Editing a nanobody against a bacterial NifU domain protein

The target is a bacterial NIF system FeS cluster assembly NifU C-terminal domain-containing protein: MDKIKAIIDETIRPALKRDGGDLQVVSYKDNVLSIKYQGACGGCPHAAMGTLRFIEQTLKEKVNPDIVVKIA

The starting nanobody, numbered sequentially like the target and not by an antibody scheme, is: QVKLQESGGGLVQPGESLTLSCAVSVRDFHDYTLGWYRQAPGKQREMVASINSGGTTNYLDSVKGRFTVSRDNTKNTVKLQMNSLKPEDTAIYYCNAYYFKNFIFNEYWGQGTQVTVSS

Folding the sequences together gives this model.
Amino acid sequence: MDKIKAIIDETIRPALKRDGGDLQVVSYKDNVLSIKYQGACGGCPHAAMGTLRFIEQTLKEKVNPDIVVKIA
Amino acid sequence: QVKLQESGGGLVQPGESLTLSCAVSVRDFHDYTLGWYRQAPGKQREMVASINSGGTTNYLDSVKGRFTVSRDNTKNTVKLQMNSLKPEDTAIYYCNAYYFKNFIFNEYWGQGTQVTVSS
């Protein structure tokens, strides 16, 4: 959790905020991170999916390859 | 049409070195995050090394100090210098490039190149 929170705050949220989006972490259990979108990143299905893929790829690279990200 | 072309794989003995190279034909290469992944038989594909658009690198713990990833934005290439190779480094190595902007995620994979370190 500590490492995931750091990557979210230092890398993921700044990238989303650049384009007018953000996220809120809902929970993390059994390698599943549940989130809610804020702002523009949830504006259409393609934006929501692209954002999800980016978050998941970043966490797999920096934390744990088994992490899955879902929208709560 | 995007192409990722890997080269430099082969058969080596333990302790030897290899350099993998990947030519990436994308627009705006400098905006991409580039990576090397590997997959041994019966195992999940794992990230070995990555380098983002700002030059920040990340490495799998078991390769830190032995492998170095680098990028050349003039030639649109990413390289993996692999030193002190061990039999456990035997795998198919894949080049990866991804781009995230305006909430669009584009990702491309190479076909892979075999690296075999004899036991």
């Amino acid at each position: 959790m500590d490492k995931i929170k750091a990557i979210i705050d230092e890398t993921i949220r700044p990238a989303l905020k650049r384009d007018g989006g953000d996220l809120q972490v809902v929970s993390y259990k059994d390698n599943v991170l549940s989130i809610k979108y804020q702002g523009a990143c949830g504006g259409c299905p393609h934006a929501a999916m692209g954002t999800l893929r980016f978050i998941e790829q970043t966490l797999k690279e920096k934390v744990n390859p088994d992490i899955v990200v879902k929208i709560a | 049409q995007v192409k990722l072309q890997e080269s430099g794989g082969g058969l080596v003995q333990p302790g030897e070195s290899l350099t993998l190279s990947c030519a990436v034909s994308v627009r705006d290469f400098h905006d991409y995050t580039l990576g090397w992944y590997r997959q041994a038989p019966g195992k999940q594909r794992e990230m070995v090394a990555s380098i983002n658009s700002g030059g920040t690198t990340n490495y799998l713990d078991s390769v830190k100090g032995r492998f170095t990833v680098s990028r050349d934005n003039t030639k649109n290439t990413v390289k993996l210098q692999m030193n002190s190779l061990k039999p456990e480094d035997t795998a198919i190595y894949y080049c990866n490039a991804y781009y995230f902007k305006n909430f669009i995620f584009n990702e491309y994979w190479g076909q892979g190149t075999q690296v075999t370190v004899s036991s």

All structures here are computed, so every effect on binding is a prediction and not a measurement.

What does S50→H/F103→S/F105→L do to the nanobody? Its S50, in CDR2, grazes the target's E61. In CDR3, F103 nestles among the target's L16, D19, G21, A40, C41 and A47, while F105 lies against G50, R53, F54 and Q57. Predicted affinity is far lower, and the starting sequence remains the working design. The variant has no reliable pose, but losing two broad aromatic surfaces is a plausible cause.

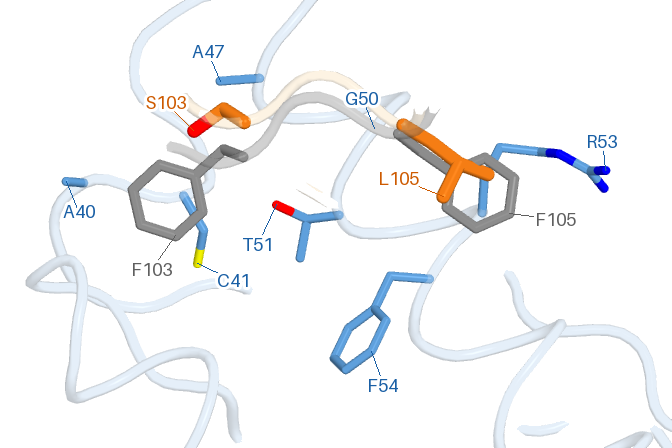
F103→S/F105→L is laid onto the earlier pose near target A40, C41, A47, R53 and F54, with old side chains gray, new ones orange and target residues blue. Each close-up shows one of several predicted models, with close polar atoms joined by dashes; the description keeps to bonds found in a majority of the models.

How does N96→L/F103→Q/F105→Q fare? Besides the same two rings, this step changes CDR3's N96, which only brushes the target's Q57. It is expected to hurt badly and is dropped. No convincing complex emerges. Glutamine has reach, but its polar amide is probably a poor substitute for a ring against largely nonpolar surfaces.

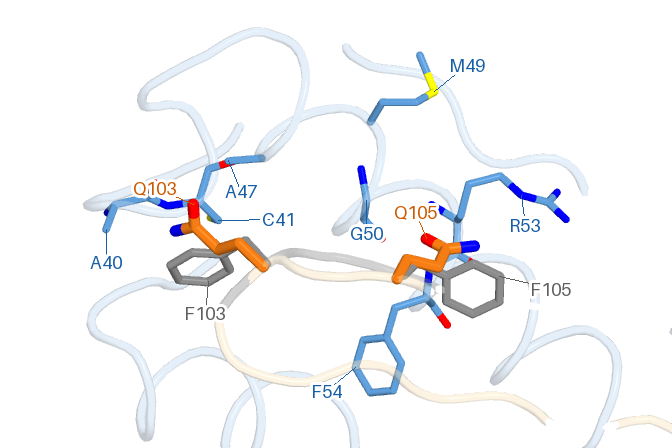
F103→Q/F105→Q is laid onto the earlier pose beside target C41, A47, R53 and F54.

What about Y98→W/K101→I/F103→P, all in CDR3? Y98 rests on the target's Q57 and E61 and hydrogen-bonds to the latter, K101 is at the edge of contact with D19, and F103 has its broad patch. Predicted binding is sharply reduced, so the working design stays. The pose is uncertain. Proline could remove packing and distort the loop, and tryptophan lacks tyrosine's hydroxyl, but these effects cannot be separated.

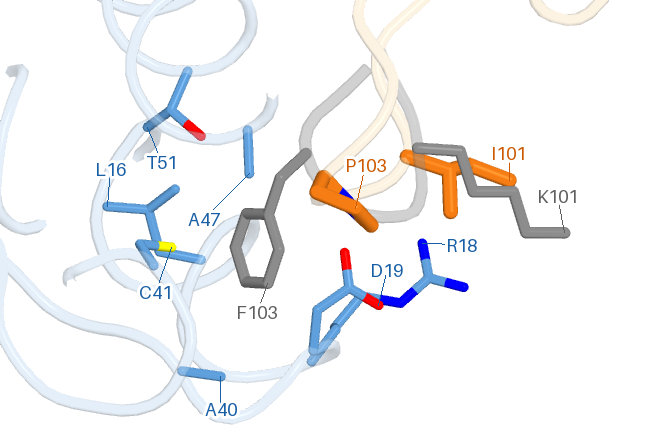
F103→P/K101→I is shown with target L16, R18, D19, C41 and A47.

What happens with F100→Y alone? This CDR3 phenylalanine sits against the target's L16, G50, T51 and F54. Predicted affinity is lower, and the phenylalanine stays. There is no dependable pose to inspect, but the only addition is a hydroxyl. The site may lack room for it, or may bury it without a hydrogen-bonding partner.

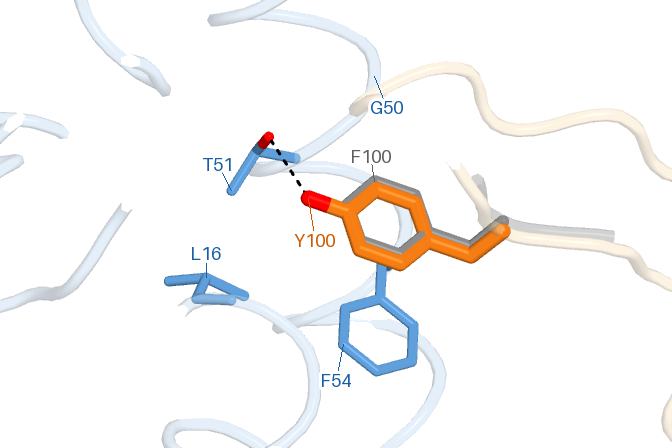
F100→Y is shown with target L16, G50, T51 and F54.

Where does Y98→K/F105→S/E107→D lead? Y98 and F105 both lean on the target's Q57, and CDR3's E107 forms a salt bridge with the neighboring R53. Predicted binding is greatly reduced, and none of the edits is kept. The variant cannot be placed with confidence. Removing two rings and shortening the acid may leave too little to grip this helix.

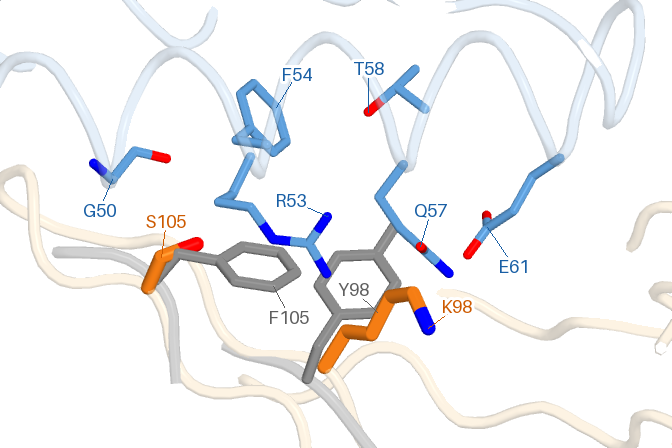
F105→S/Y98→K is laid onto the earlier pose near target R53, F54, Q57 and E61.

How does the target take F100→M/F103→Q/F105→Q? Together, these three binder rings cover a surface running from the target's L16 and C41 to F54 and Q57. Predicted affinity is much lower, and the step is discarded. Again the pose is unresolved. Methionine is hydrophobic, but three flexible chains probably cannot reproduce the packing of three flat, rigid rings.

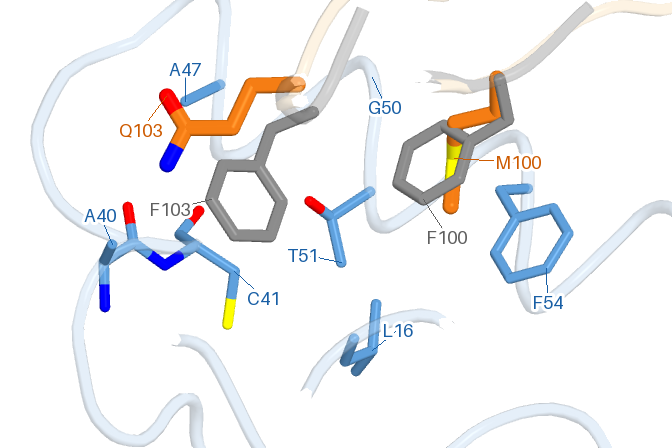
F103→Q/F100→M is laid onto the earlier pose among target L16, C41, A47, T51 and F54.

What is the effect of Y98→H/F105→Y/E107→D? The original residues hold the target's R53 to E61 stretch through packing, a hydrogen bond and a salt bridge. The combination is expected to hurt a great deal and is set aside. No trustworthy pose results, even though both ring positions stay aromatic. Ring size, polarity or the acid's reach could each matter.

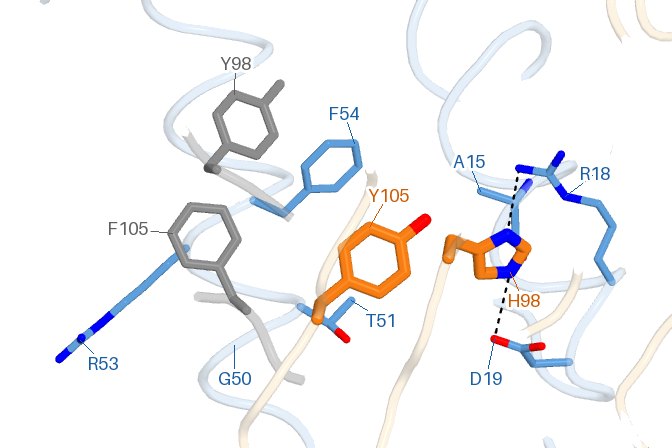
F105→Y/Y98→H is shown with target R18, D19, G50, R53 and F54.

What comes of Y99→S/K101→E/E107→D? CDR3's Y99 has no lasting target contact, K101 skims the target's D19, and E107 pairs with R53. Predicted binding is strongly reduced, leaving the working design as it was. The variant finds no settled pose despite retaining every interface ring. An acid near D19 and a shorter reach toward R53 are possible causes, as is a change in how Y99 supports the loop.

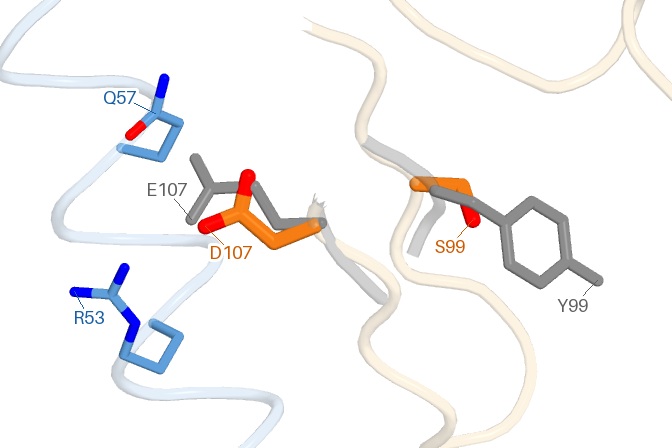
E107→D/Y99→S is laid onto the earlier pose near target R53 and Q57.

What does K101→R do by itself? The lysine makes only marginal contact with the target's D19. Predicted affinity is higher, and this variant becomes the working design. R101 forms a salt bridge with D19 and packs against the target's R18, while the binder's F100 backbone gains a hydrogen bond to R18. Arginine's broad, flat guanidinium group probably engages this site better than lysine's amine, enough to offset lying near another positive charge.

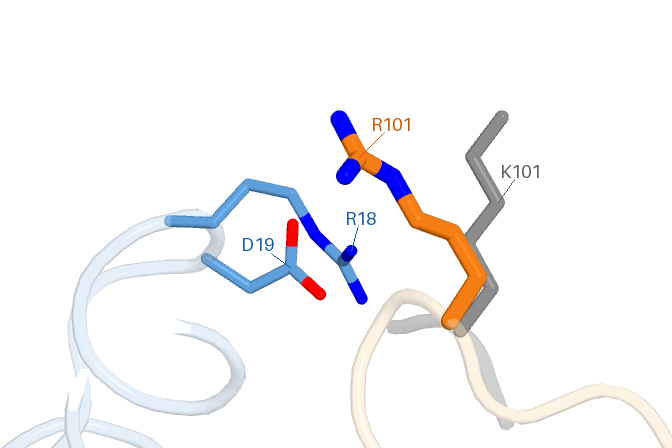
K101→R is shown with target R18 and D19.

How does T56→S/N58→S/I104→R compare with that design? In CDR2, T56 just reaches the target's K62 and N58 rests against E61, while CDR3's I104 has no consistent contact. Predicted binding is improved, and all three edits are carried forward. S56 hydrogen-bonds to K62, S58 only brushes E61 and K62, and R104 makes no stable contact in this model. The binder's F103 also loses its packing on L16. The new hydrogen bond may contribute, but no edit can claim the gain alone.

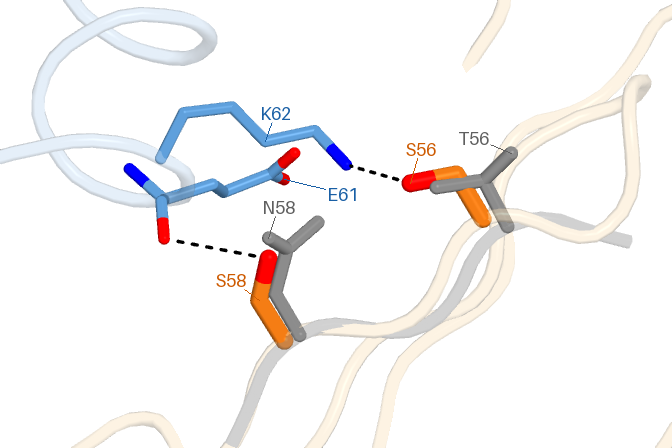
N58→S/T56→S is shown with target E61 and K62.

What if the charge is reversed with R101→E? The arginine bridges to the target's D19 while lying against the like-charged R18. The edit is expected to hurt, so R101 stays. Glutamate hardly contacts either residue and forms no salt bridge with R18. Along with the lysine comparison, this suggests that the position benefits from arginine's shape and from a charge that complements D19.

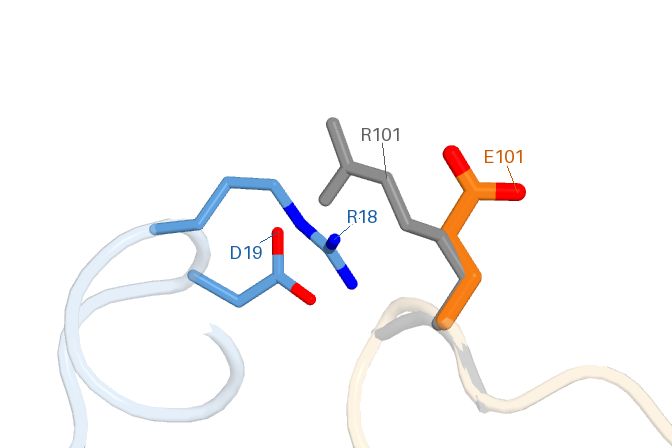
R101→E is shown with target R18 and D19.

How does Y98→R play out? The tyrosine packs against the target's Q57 and E61 and hydrogen-bonds to E61. Predicted affinity is lower, and the tyrosine is retained. R98 keeps the Q57 packing and makes a salt bridge to E61, the binder's S50 gains a hydrogen bond to E61, and F103 regains L16. However, the binder loses its S56 hydrogen bond to K62 and its E107 salt bridge to R53. One new charge pair seems to come at the cost of ring packing and contacts elsewhere.

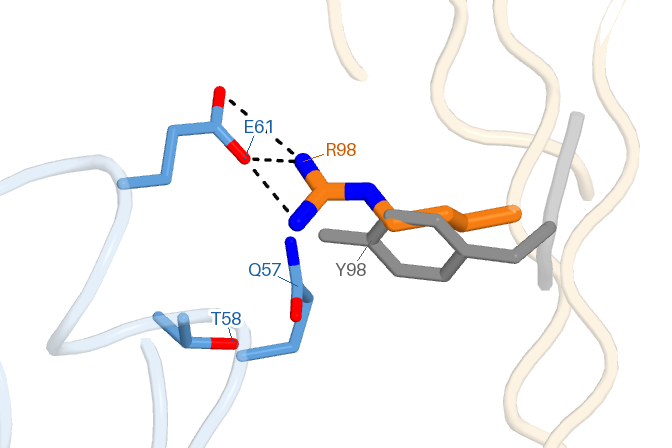
Y98→R is shown with target Q57, T58 and E61.

What follows from S53→D/Y99→T/N102→R? Neither S53 in CDR2 nor Y99 contacts the target consistently, and CDR3's N102 hydrogen-bonds to the target's D19 through the backbone. Predicted binding is improved, and the three edits join the working design. The binder's D53 and T99 still make no regular contact, and R102 keeps the same backbone bond. These contacts do not explain the gain.

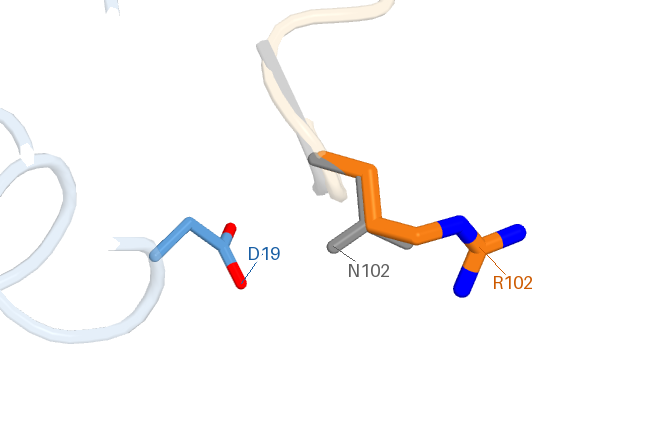
N102→R is shown with target D19.

What does restoring the original residue with R104→I do? In the current working design, R104 has come to rest against the target's H46. Predicted binding is essentially unchanged, and the arginine stays. Isoleucine only grazes H46, so that packing appears to add little.

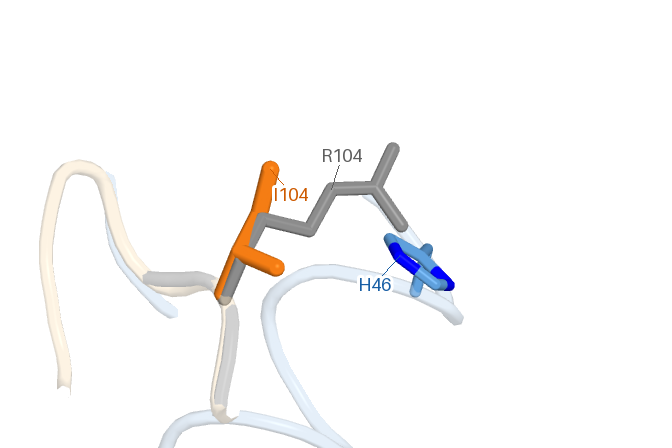
R104→I is shown with target H46.

What about S50→A/Y98→K/F103→W? S50 lightly touches the target's E61, Y98 holds Q57 and E61, and F103 fills its patch, which again includes L16. Predicted affinity is far lower, and the step is not kept. No reliable pose is found. Tryptophan may be too bulky for the patch, though the loss of Y98 could also be responsible.

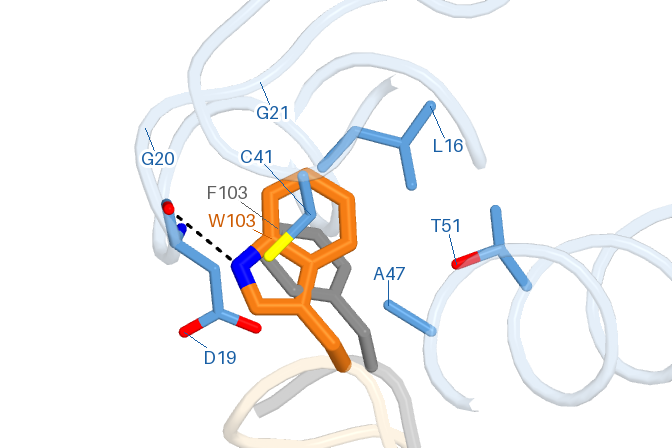
F103→W is shown with target L16, D19, G21, C41 and A47.

How does S56→D/S58→G/F103→Y fare? S56 hydrogen-bonds to the target's K62, S58 skims E61 and K62, and F103 sits between the L16 and C41 regions. Predicted binding is greatly reduced, so the working design stands. Y103 keeps most of the packing and adds hydrogen bonds to the backbone of L16, D19 and G21, and the binder's S50 now packs against E61. But D56 scarcely reaches K62, and G58 only brushes E61. The lost K62 bond or the cost of burying a hydroxyl may outweigh the additions, although the contacts hardly explain so large a drop.

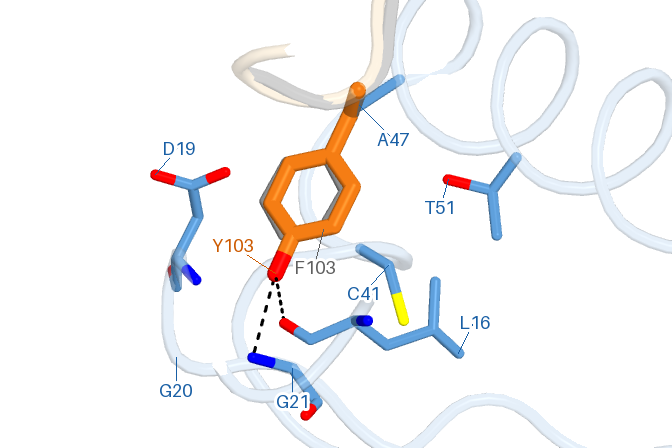
F103→Y is shown with target L16, D19, G21, C41 and A47.

The best design overall carries S53→D/T56→S/N58→S/Y99→T/K101→R/N102→R/I104→R. Its predicted affinity is much higher than the starting nanobody's, and its interface is modelled with moderate confidence. Its sequence is: QVKLQESGGGLVQPGESLTLSCAVSVRDFHDYTLGWYRQAPGKQREMVASINDGGSTSYLDSVKGRFTVSRDNTKNTVKLQMNSLKPEDTAIYYCNAYTFRRFRFNEYWGQGTQVTVSS

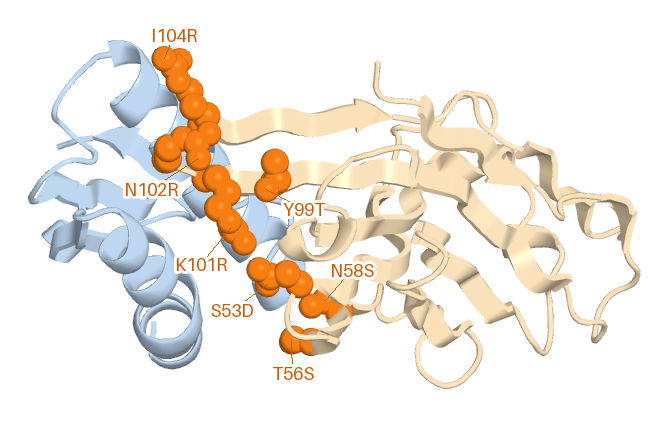
The final complex shows the target in pale blue and the binder in pale orange, with side chains that differ from the start as orange spheres.

For this target, the predictions favor an aromatic CDR3 core: binder F100 on target L16, G50, T51 and F54, F103 in the patch around D19, C41 and A47, F105 along G50 to Q57, and Y98 on Q57 and E61. Single edits support phenylalanine over tyrosine at 100 and tyrosine over arginine at 98. The case for F103 and F105 rests on combined edits, though every variant that changes either has much lower predicted affinity.

Around that core, the predictions favor keeping polar contacts: binder E107 to target R53, S56 to K62, the backbone bond at 102 to D19, and framework Y37 to Q57, with framework M47 packing against E61. Arginine is preferred at binder position 101, although its salt bridge to D19 does not persist in the final model, while 104 accepts arginine or isoleucine. The changes to avoid are an acid at 101, replacements for the core rings, and trades that gain one polar contact while giving up established ones.